# Substitutions in a minibinder against a Flavobacteriaceae cobalamin-dependent protein

Target, a cobalamin-dependent protein from Flavobacteriaceae (possibly a single domain): MYNSKLKNDDSYKKAQKLADVFAEQDGRRPRIMISKMKQDYLVQNTKVLATTFAHIGFDVDIAPLFETPQEITKQAIENDVHILSLSVSATNYKILIPQVISGLKKYGREDIMIIVGSTIPKQDYKFLFDAGVATIFNPDEDINKTAIEILTILVGL

Starting binder: SNRRRHRIRFSAREPGGEIPDIILDEEVDLDSPEEVQAFKRAFDPAEARYIALHEAYERARAA

In silico complex, binder last:
């Protein structure tokens, strides 16, 4: 199912308006990089995320599988993204996500917003937010809501 | 369609490379099922090729 049915959703229209406001303020479209961990699931999930964010008005970069935290960090910086969406395996996210955040800090790019698009146990939310994650979302739900949330932050700054 | 063409880009630095590359850069009419499927058919081989380059680089570095 592609996203044409969703374009009349009130959340979708709100997200589009915010993307347009950000683009006018910033001088370019909001740019999101989607990082993925598993080829089989991520291929299906990644294309849905990519088309949904693009339909809202983001420029979308898709990262390949199996990049190290260092490679993800470099690519986000070199593509000059506004947002880096991380989809990581449940067993090692508490190692990988801080490594990406530390890498962005090392290169003076803490301005790149980190969001996490994975199922995370609620007991680990505080750890991730304290490490610097802006929001955690379920990629199978609420993508328009996530876009509203991140764009609201970006426009307010 | 309202002339809605949406930019989706698969861009990556090759492992060990200095210059970031745009591997795939598509403008897609997301209201067209045919164009959505064409995007998927273009994306899967492009991703596979980048993964193969990454794996070859890791093998060479581990040797």
């Amino acid at each position: 199912m592609y996203n044409s049915k969703l374009k009349n959703d009130d959340s979708y229209k709100k997200a589009q308006k915010l993307a347009d406001v950000f683009a006018e303020q910033d001088g370019r479209r909001p740019r999101i990089m989607i990082s993925k961990m598993k080829q089989d699931y991520l291929v299906q999930n990644t294309k849905v995320l990519a088309t949904t964010f693009a339909h809202i008005g983001f420029d979308v970069d898709i990262a390949p599988l199996f990049e190290t935290p260092q490679e993800i960090t470099k690519q986000a910086i070199e593509n000059d993204v506004h947002i880096l969406s991380l989809s990581v395996s449940a067993t090692n996210y508490k190692i990988l996500i801080p490594q990406v955040i530390s890498g962005l800090k090392k290169y003076g790019r803490e301005d790149i917003m980190i969001i996490v698009g994975s199922t995370i146990p609620k007991q680990d939310y505080k750890f991730l937010f304290d490490a610097g994650v802006a929001t955690i979302f379920n990629p199978d739900e609420d993508i328009n809501k996530t876009a509203i949330e991140i764009l609201t932050i970006l426009v307010g700054l | 369609s309202n002339r809605r063409r949406h930019r989706i880009r698969f861009s990556a630095r090759e492992p060990g490379g200095e210059i970031p590359d745009i591997i795939l850069d598509e403008e897609v009419d997301l209201d067209s099922p045919e164009e959505v499927q064409a995007f998927k058919r273009a994306f899967d081989p492009a991703e596979a090729r980048y993964i193969a380059l990454h794996e070859a680089y890791e093998r060479a570095r581990a040797a």

All structures and outcomes here came from computational prediction, and none was measured experimentally.

## Design 1: R9->Y

R9 lay in the first strand of the starting binder, which could not be placed reliably on the target. The substitution was predicted to impair binding. Placement remained uncertain with tyrosine, so no contact could explain the result, and the starting sequence remained the baseline.

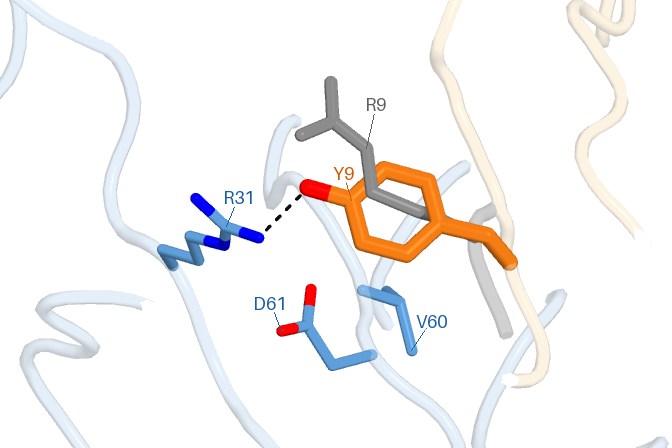
R9->Y near target R31, V60 and D61, with the old side chain gray, the new one orange and target residues blue. These views use one predicted model apiece and draw its polar contacts as dashes; a bond that most other predictions lack is treated as absent in the text.

## Design 2: H6->S

H6, in the same strand, likewise had no dependable contacts. Serine was predicted to improve binding and entered the baseline. The binder now had a defined position, with S6 against target A54 and hydrogen bonded to target R29 and the backbone of A54 and F58. A small polar side chain probably let the strand approach more closely.

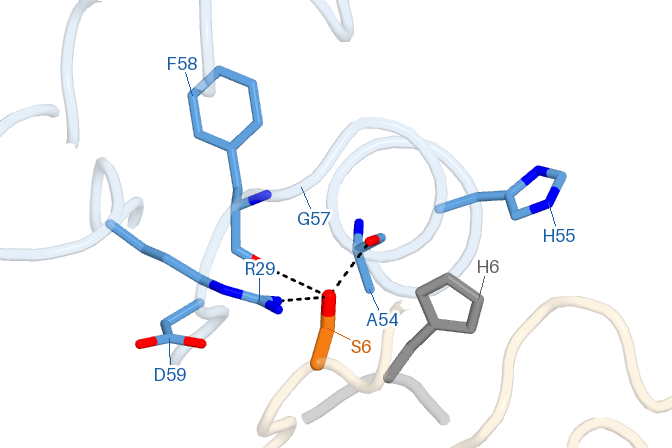
H6->S beside target R29, A54, H55 and F58.

## Design 3: R13->I and F39->Y

Binder loop residue R13 formed a salt bridge with target E78 but lay near the positive K74. F39, in the binder's first helix, rested on target T51. The pair gave a large predicted gain and was carried forward.

The binder shifted. I13 grazed target P64 and Q75, while Y39 reached both T51 and H55. Binder S6 traded its hydrogen bonds to target R29 and A54 for one to H55, and binder F43 met target T46. The new seating may have mattered more than either side chain.

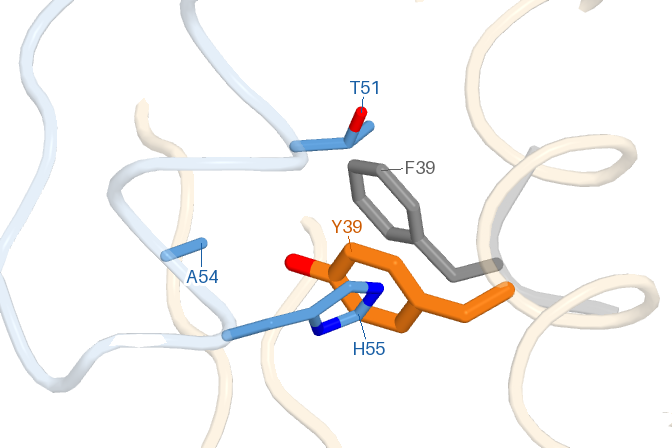
F39->Y near target T51, A54 and H55, with the old binder overlaid on the new pose.

## Design 4: S11->G, L30->W and F43->V

Binder loop residue S11 paired with the backbone of target I62 and touched P64, while loop residue L30 leaned on target H55. The binder's helical F43 nestled among target T46, K47, A50, T51 and I62. This design was expected to be a much weaker binder and was dropped.

G11 kept the backbone pairing but lost target P64, W30 still touched H55, and V43 reached only K47. Valine probably left a largely nonpolar patch underfilled, although its effect was not isolated.

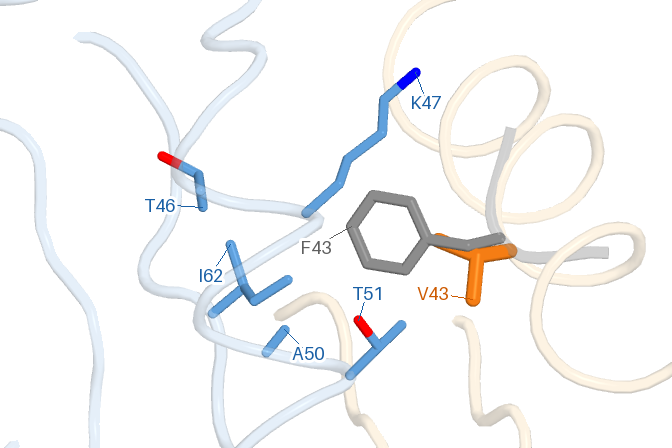
F43->V among target T46, K47, A50, T51 and I62.

## Design 5: S6->T and H54->V

Binder S6 touched target A54 and hydrogen bonded to H55. H54, in the binder's helix, lay against target P64 and L65 and bonded to the L65 backbone. The predicted loss was large, and the baseline stood. No reliable complex emerged. Threonine's extra methyl may have crowded the strand, and valine's side chain could not supply a hydrogen bond.

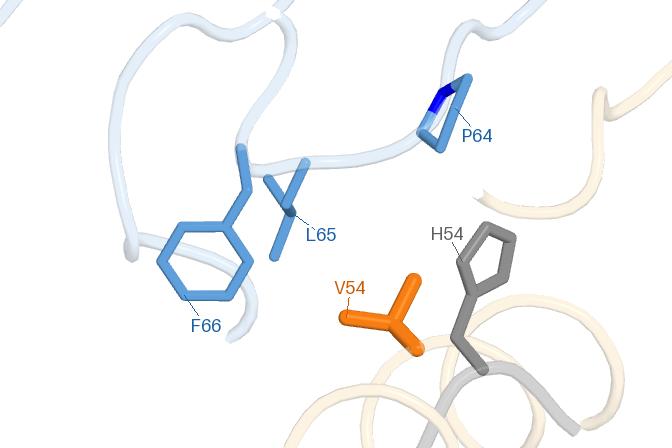
H54->V beside target P64, L65 and F66.

## Design 6: R4->V and S11->W

Binder strand residue R4 touched target Q16, formed a salt bridge with D20 and bonded to the I56 backbone. Binder S11 adjoined target I62 and P64. The substitutions were predicted to impair binding severely and were discarded. The binder's position became uncertain, perhaps because valine removed a charged anchor or tryptophan disturbed the backbone pairing.

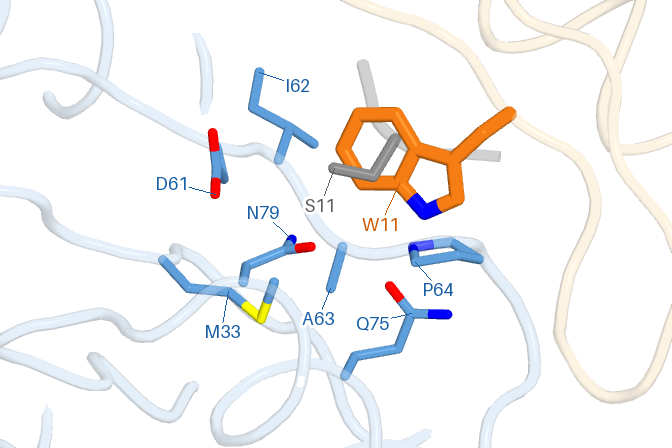
S11->W overlaid on the earlier pose, near target I62, P64 and Q75.

## Design 7: Y39->F and F43->W

Binder Y39 covered target T51 and H55, one helical turn from F43 in its patch around target A50 and I62. A much weaker binder was expected, so neither change was kept. The complex could not be modelled with confidence. Phenylalanine had been tolerated at position 39 before, making tryptophan's bulk the likelier cause.

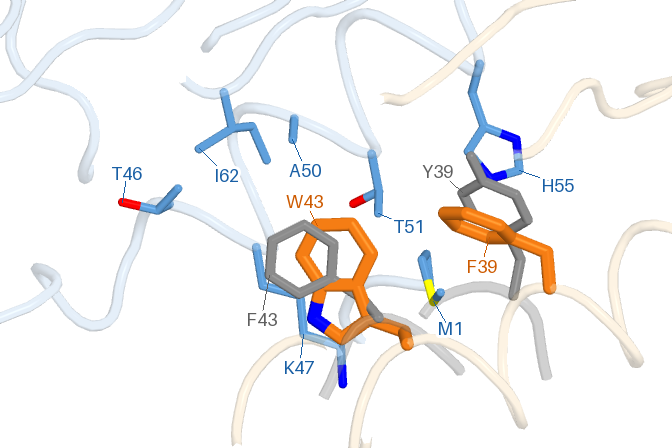
F43->W and Y39->F near target K47, A50, T51, H55 and I62.

## Design 8: I8->E, R9->K and A12->I

Binder I8 sat among target A50, T51, A54, V60 and I62. Its neighbor R9 paired with the backbone of target V60 and I62, near the positive R31, while binder A12 brushed target P64 and Q75. Predicted binding fell sharply, leaving the baseline unchanged. Without a dependable structure the cause was uncertain, but burying glutamate in the nonpolar site of I8 would probably be costly.

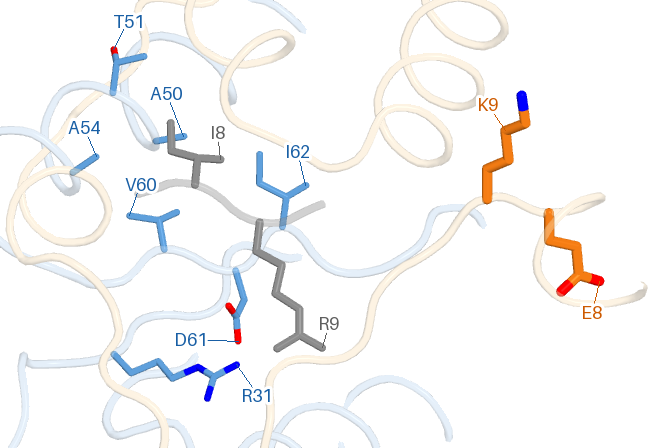
I8->E and R9->K overlaid on the earlier pose, near target R31, A50, V60 and I62.

## Design 9: S11->K and A12->Y

Both small binder residues lay just past the strand, S11 against target I62 and P64, and A12 lightly touching P64 and Q75. The result was a large predicted loss, and the design was set aside. Its placement was unresolved, possibly because the loop ran too close to the target for larger side chains.

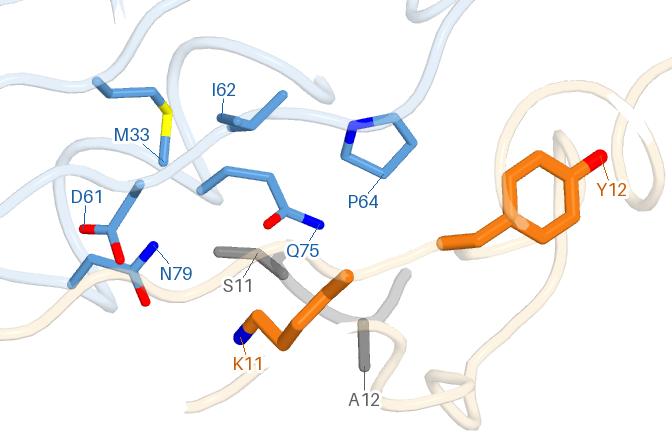
S11->K and A12->Y near target I62, P64, Q75 and N79.

## Design 10: R7->Y and H54->N

Binder R7 engaged target V60 through backbone pairing, and binder H54 contacted target P64 and L65. Together the substitutions were predicted to improve binding, and both joined the baseline.

Y7 kept the pairing and rested against target D59. N54 preserved the hydrogen bond to the target L65 backbone and touched L65 and F66, while binder E55 gained a bond to target Y41. The ring's broad face or the amide's compact fit could have helped.

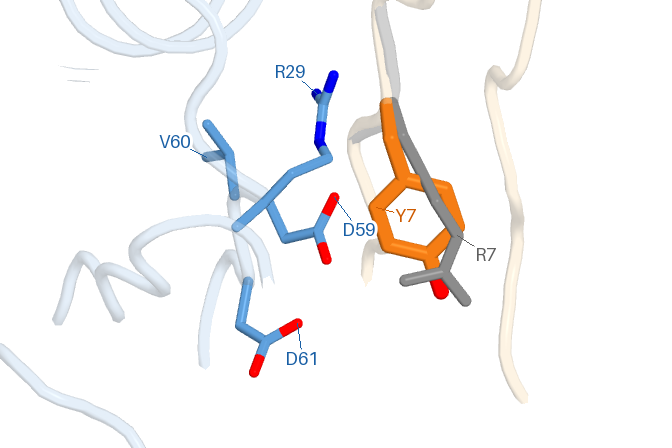
R7->Y beside target R29, D59, V60 and D61.

## Design 11: Y7->I, Y50->K and N54->D

Binder Y7 lay over target D59. In the helix, Y50 touched target I62 and L65 and bonded to the A63 backbone, while N54 bonded to the L65 backbone. This combination was expected to bind far more weakly and was rejected. No trustworthy arrangement was found. Both rings were gone, and aspartate lacked asparagine's hydrogen bond donor, so several causes were plausible.

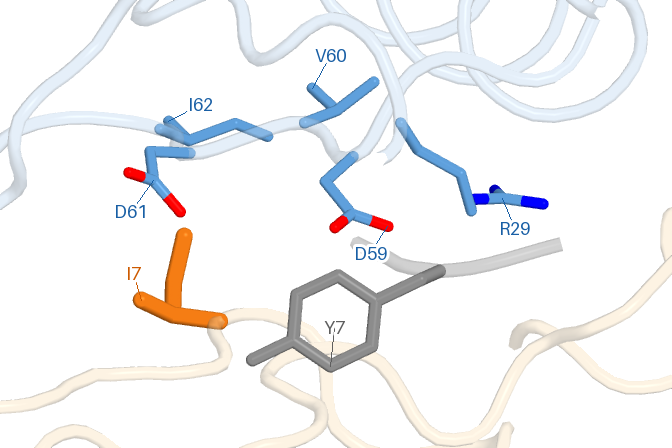
Y7->I overlaid on the earlier pose, near target D59, V60 and I62.

## Design 12: R4->E and Y7->N

Binder R4 contacted target Q16 and the acidic D20, while Y7 covered target D59. The pair brought a large predicted loss and was not retained.

E4 formed a salt bridge with target R29 and touched G57, but put a negative charge near D20. N7 kept the backbone pairing and hydrogen bonded to target D59. These new bonds apparently did not offset the repulsion or the missing ring.

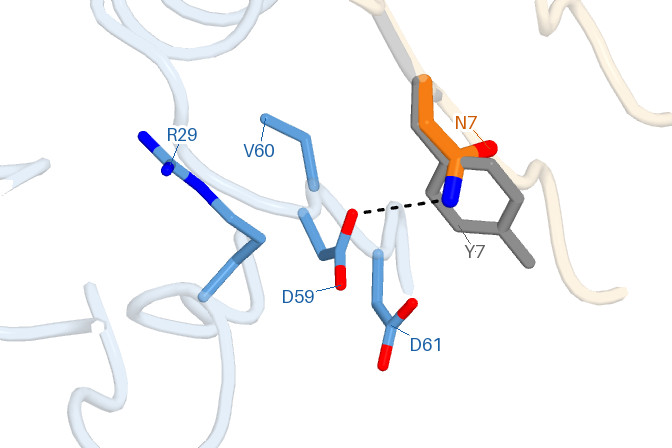
Y7->N beside target R29, D59, V60 and D61.

## Design 13: I19->V and F43->M

Binder loop residue I19 made no consistent target contact, whereas F43 bridged a target helix and I62. The design was expected to be a weaker binder, and the baseline held.

V19 also lacked steady contacts. M43 retained only target K47, and binder I8 lost T51, despite a new salt bridge between binder E47 and target K47. Flexible methionine probably filled the patch less well than phenylalanine.

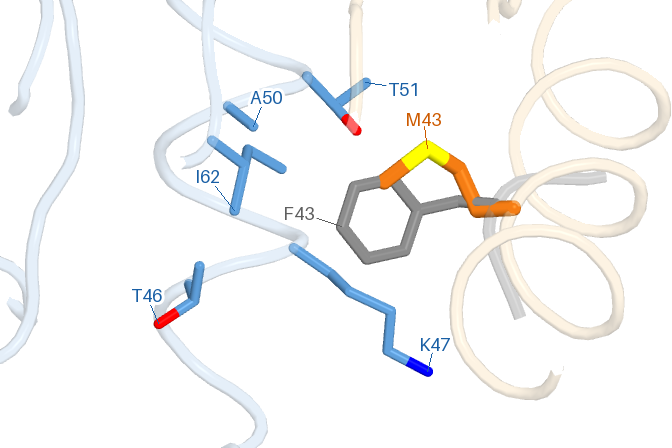
F43->M among target T46, K47, A50, T51 and I62.

## Design 14: F10->Y, F43->Y and E47->Y

Binder F10 and F43 both pressed against target I62, while the helical E47 skimmed target K36 and T46. The tyrosines were predicted to impair binding greatly and were not adopted. The binder had no reliable position. Added hydroxyls may have fitted poorly around target I62, although the change at binder position 47 could also have contributed.

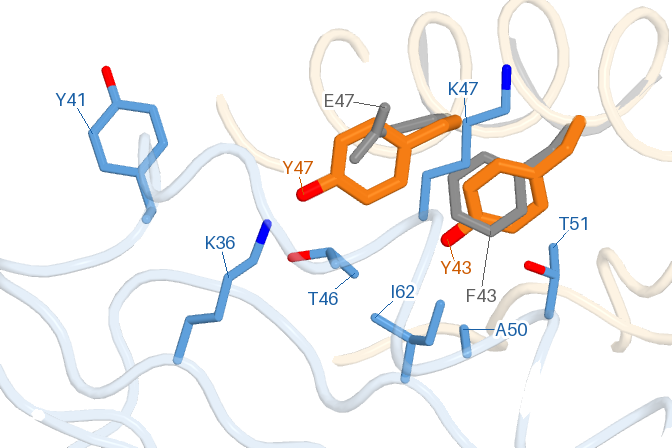
F43->Y and E47->Y overlaid on the earlier pose, near target K36, T46, K47 and I62.

## Design 15: F10->K

F10 extended from the binder's strand onto target I62. This substitution alone caused a large predicted loss, so phenylalanine stayed. With lysine, no convincing complex was modelled. The ring probably provided nonpolar packing against the target, and perhaps within the binder, that a charged chain could not replace.

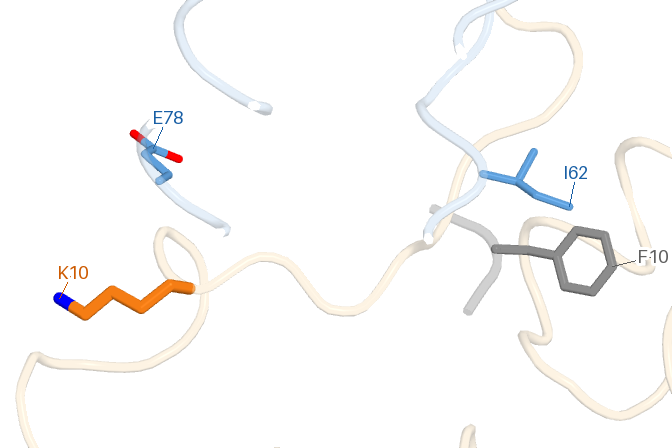
F10->K overlaid on the earlier pose, near target I62 and E78.

## Design 16: I13->R, Y39->F and K40->D

Binder I13 touched target P64, and Y39 touched T51 and H55. The helical K40 lay against target T51, with its backbone bonded to K47. This design was expected to be a stronger binder and became the baseline.

R13 kept target P64, formed a salt bridge with E71, and bonded to the L65 backbone and, through its own backbone, Q75. F39 retained target H55. D40 preserved lysine's contacts and added a hydrogen bond to H55. The added polar contacts plausibly helped, with arginine now finding partners it had lacked before the binder shifted.

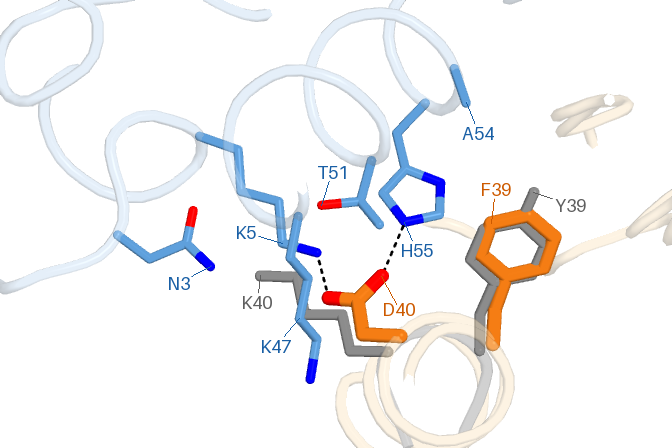
K40->D and Y39->F near target K47, T51, A54 and H55.

## Design 17: Y7->F and R13->E

Binder Y7 rested on target D59, and R13 engaged target P64, L65, E71 and Q75. Predicted binding was essentially unchanged, and the baseline was kept.

F7 reproduced tyrosine's contacts, suggesting that the hydroxyl was dispensable. E13 only grazed target P64 and Q75, while binder S11 regained P64 and Y50 regained I62. Arginine's salt bridge therefore seemed inessential.

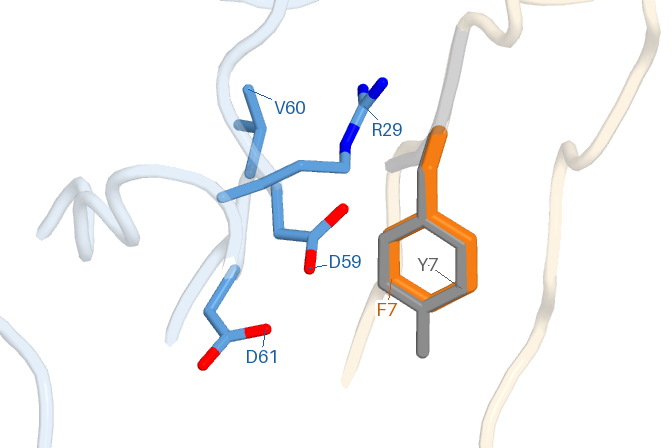
Y7->F beside target R29, D59, V60 and D61.

## The resulting binder

Design 16 was the best overall, with a confidently modelled interface and a large predicted gain over the start. Its net substitutions were H6->S, R7->Y, K40->D and H54->N.

Final sequence: SNRRRSYIRFSAREPGGEIPDIILDEEVDLDSPEEVQAFDRAFDPAEARYIALNEAYERARAA

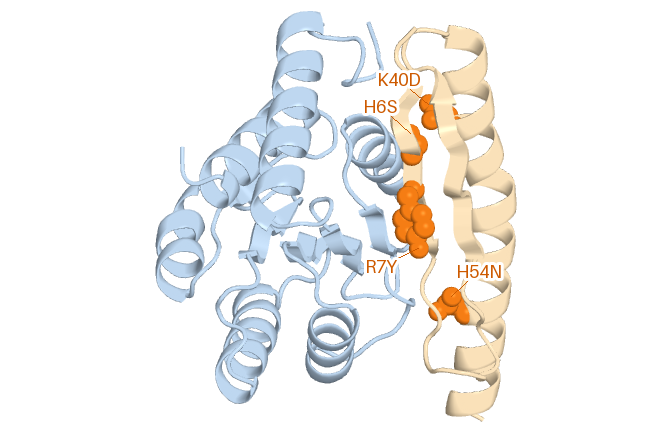
The final complex, with the target pale blue, the binder pale orange and side chains differing from the start as orange spheres.

## What this target wants

The predictions favored a binder strand paired with target V60 and I62 through the backbone of positions 7, 9 and 11. Around it, they favored nonpolar I8, F10 and F43 against target I62 and, for I8 and F43, the helix bearing A50 and T51. Every design replacing F43 lost predicted binding, whether with a smaller, larger or more polar residue.

At the edges, the models preferred binder R4 near target D20, a small S6 beside target A54 and H55, and an aromatic ring at position 7. They also favored binder D40 near target H55, with Y50 and N54 hydrogen bonding to the target loop around A63 and L65. Positions 13 and 39 appeared more tolerant.

The predictions argued against charge at binder positions 8 and 10, an acid at 4, and bulk at 11 and 12. Most of these preferences were inferred from combined substitutions; only the benefit of H6->S and the costs of R9->Y and F10->K were predicted in isolation.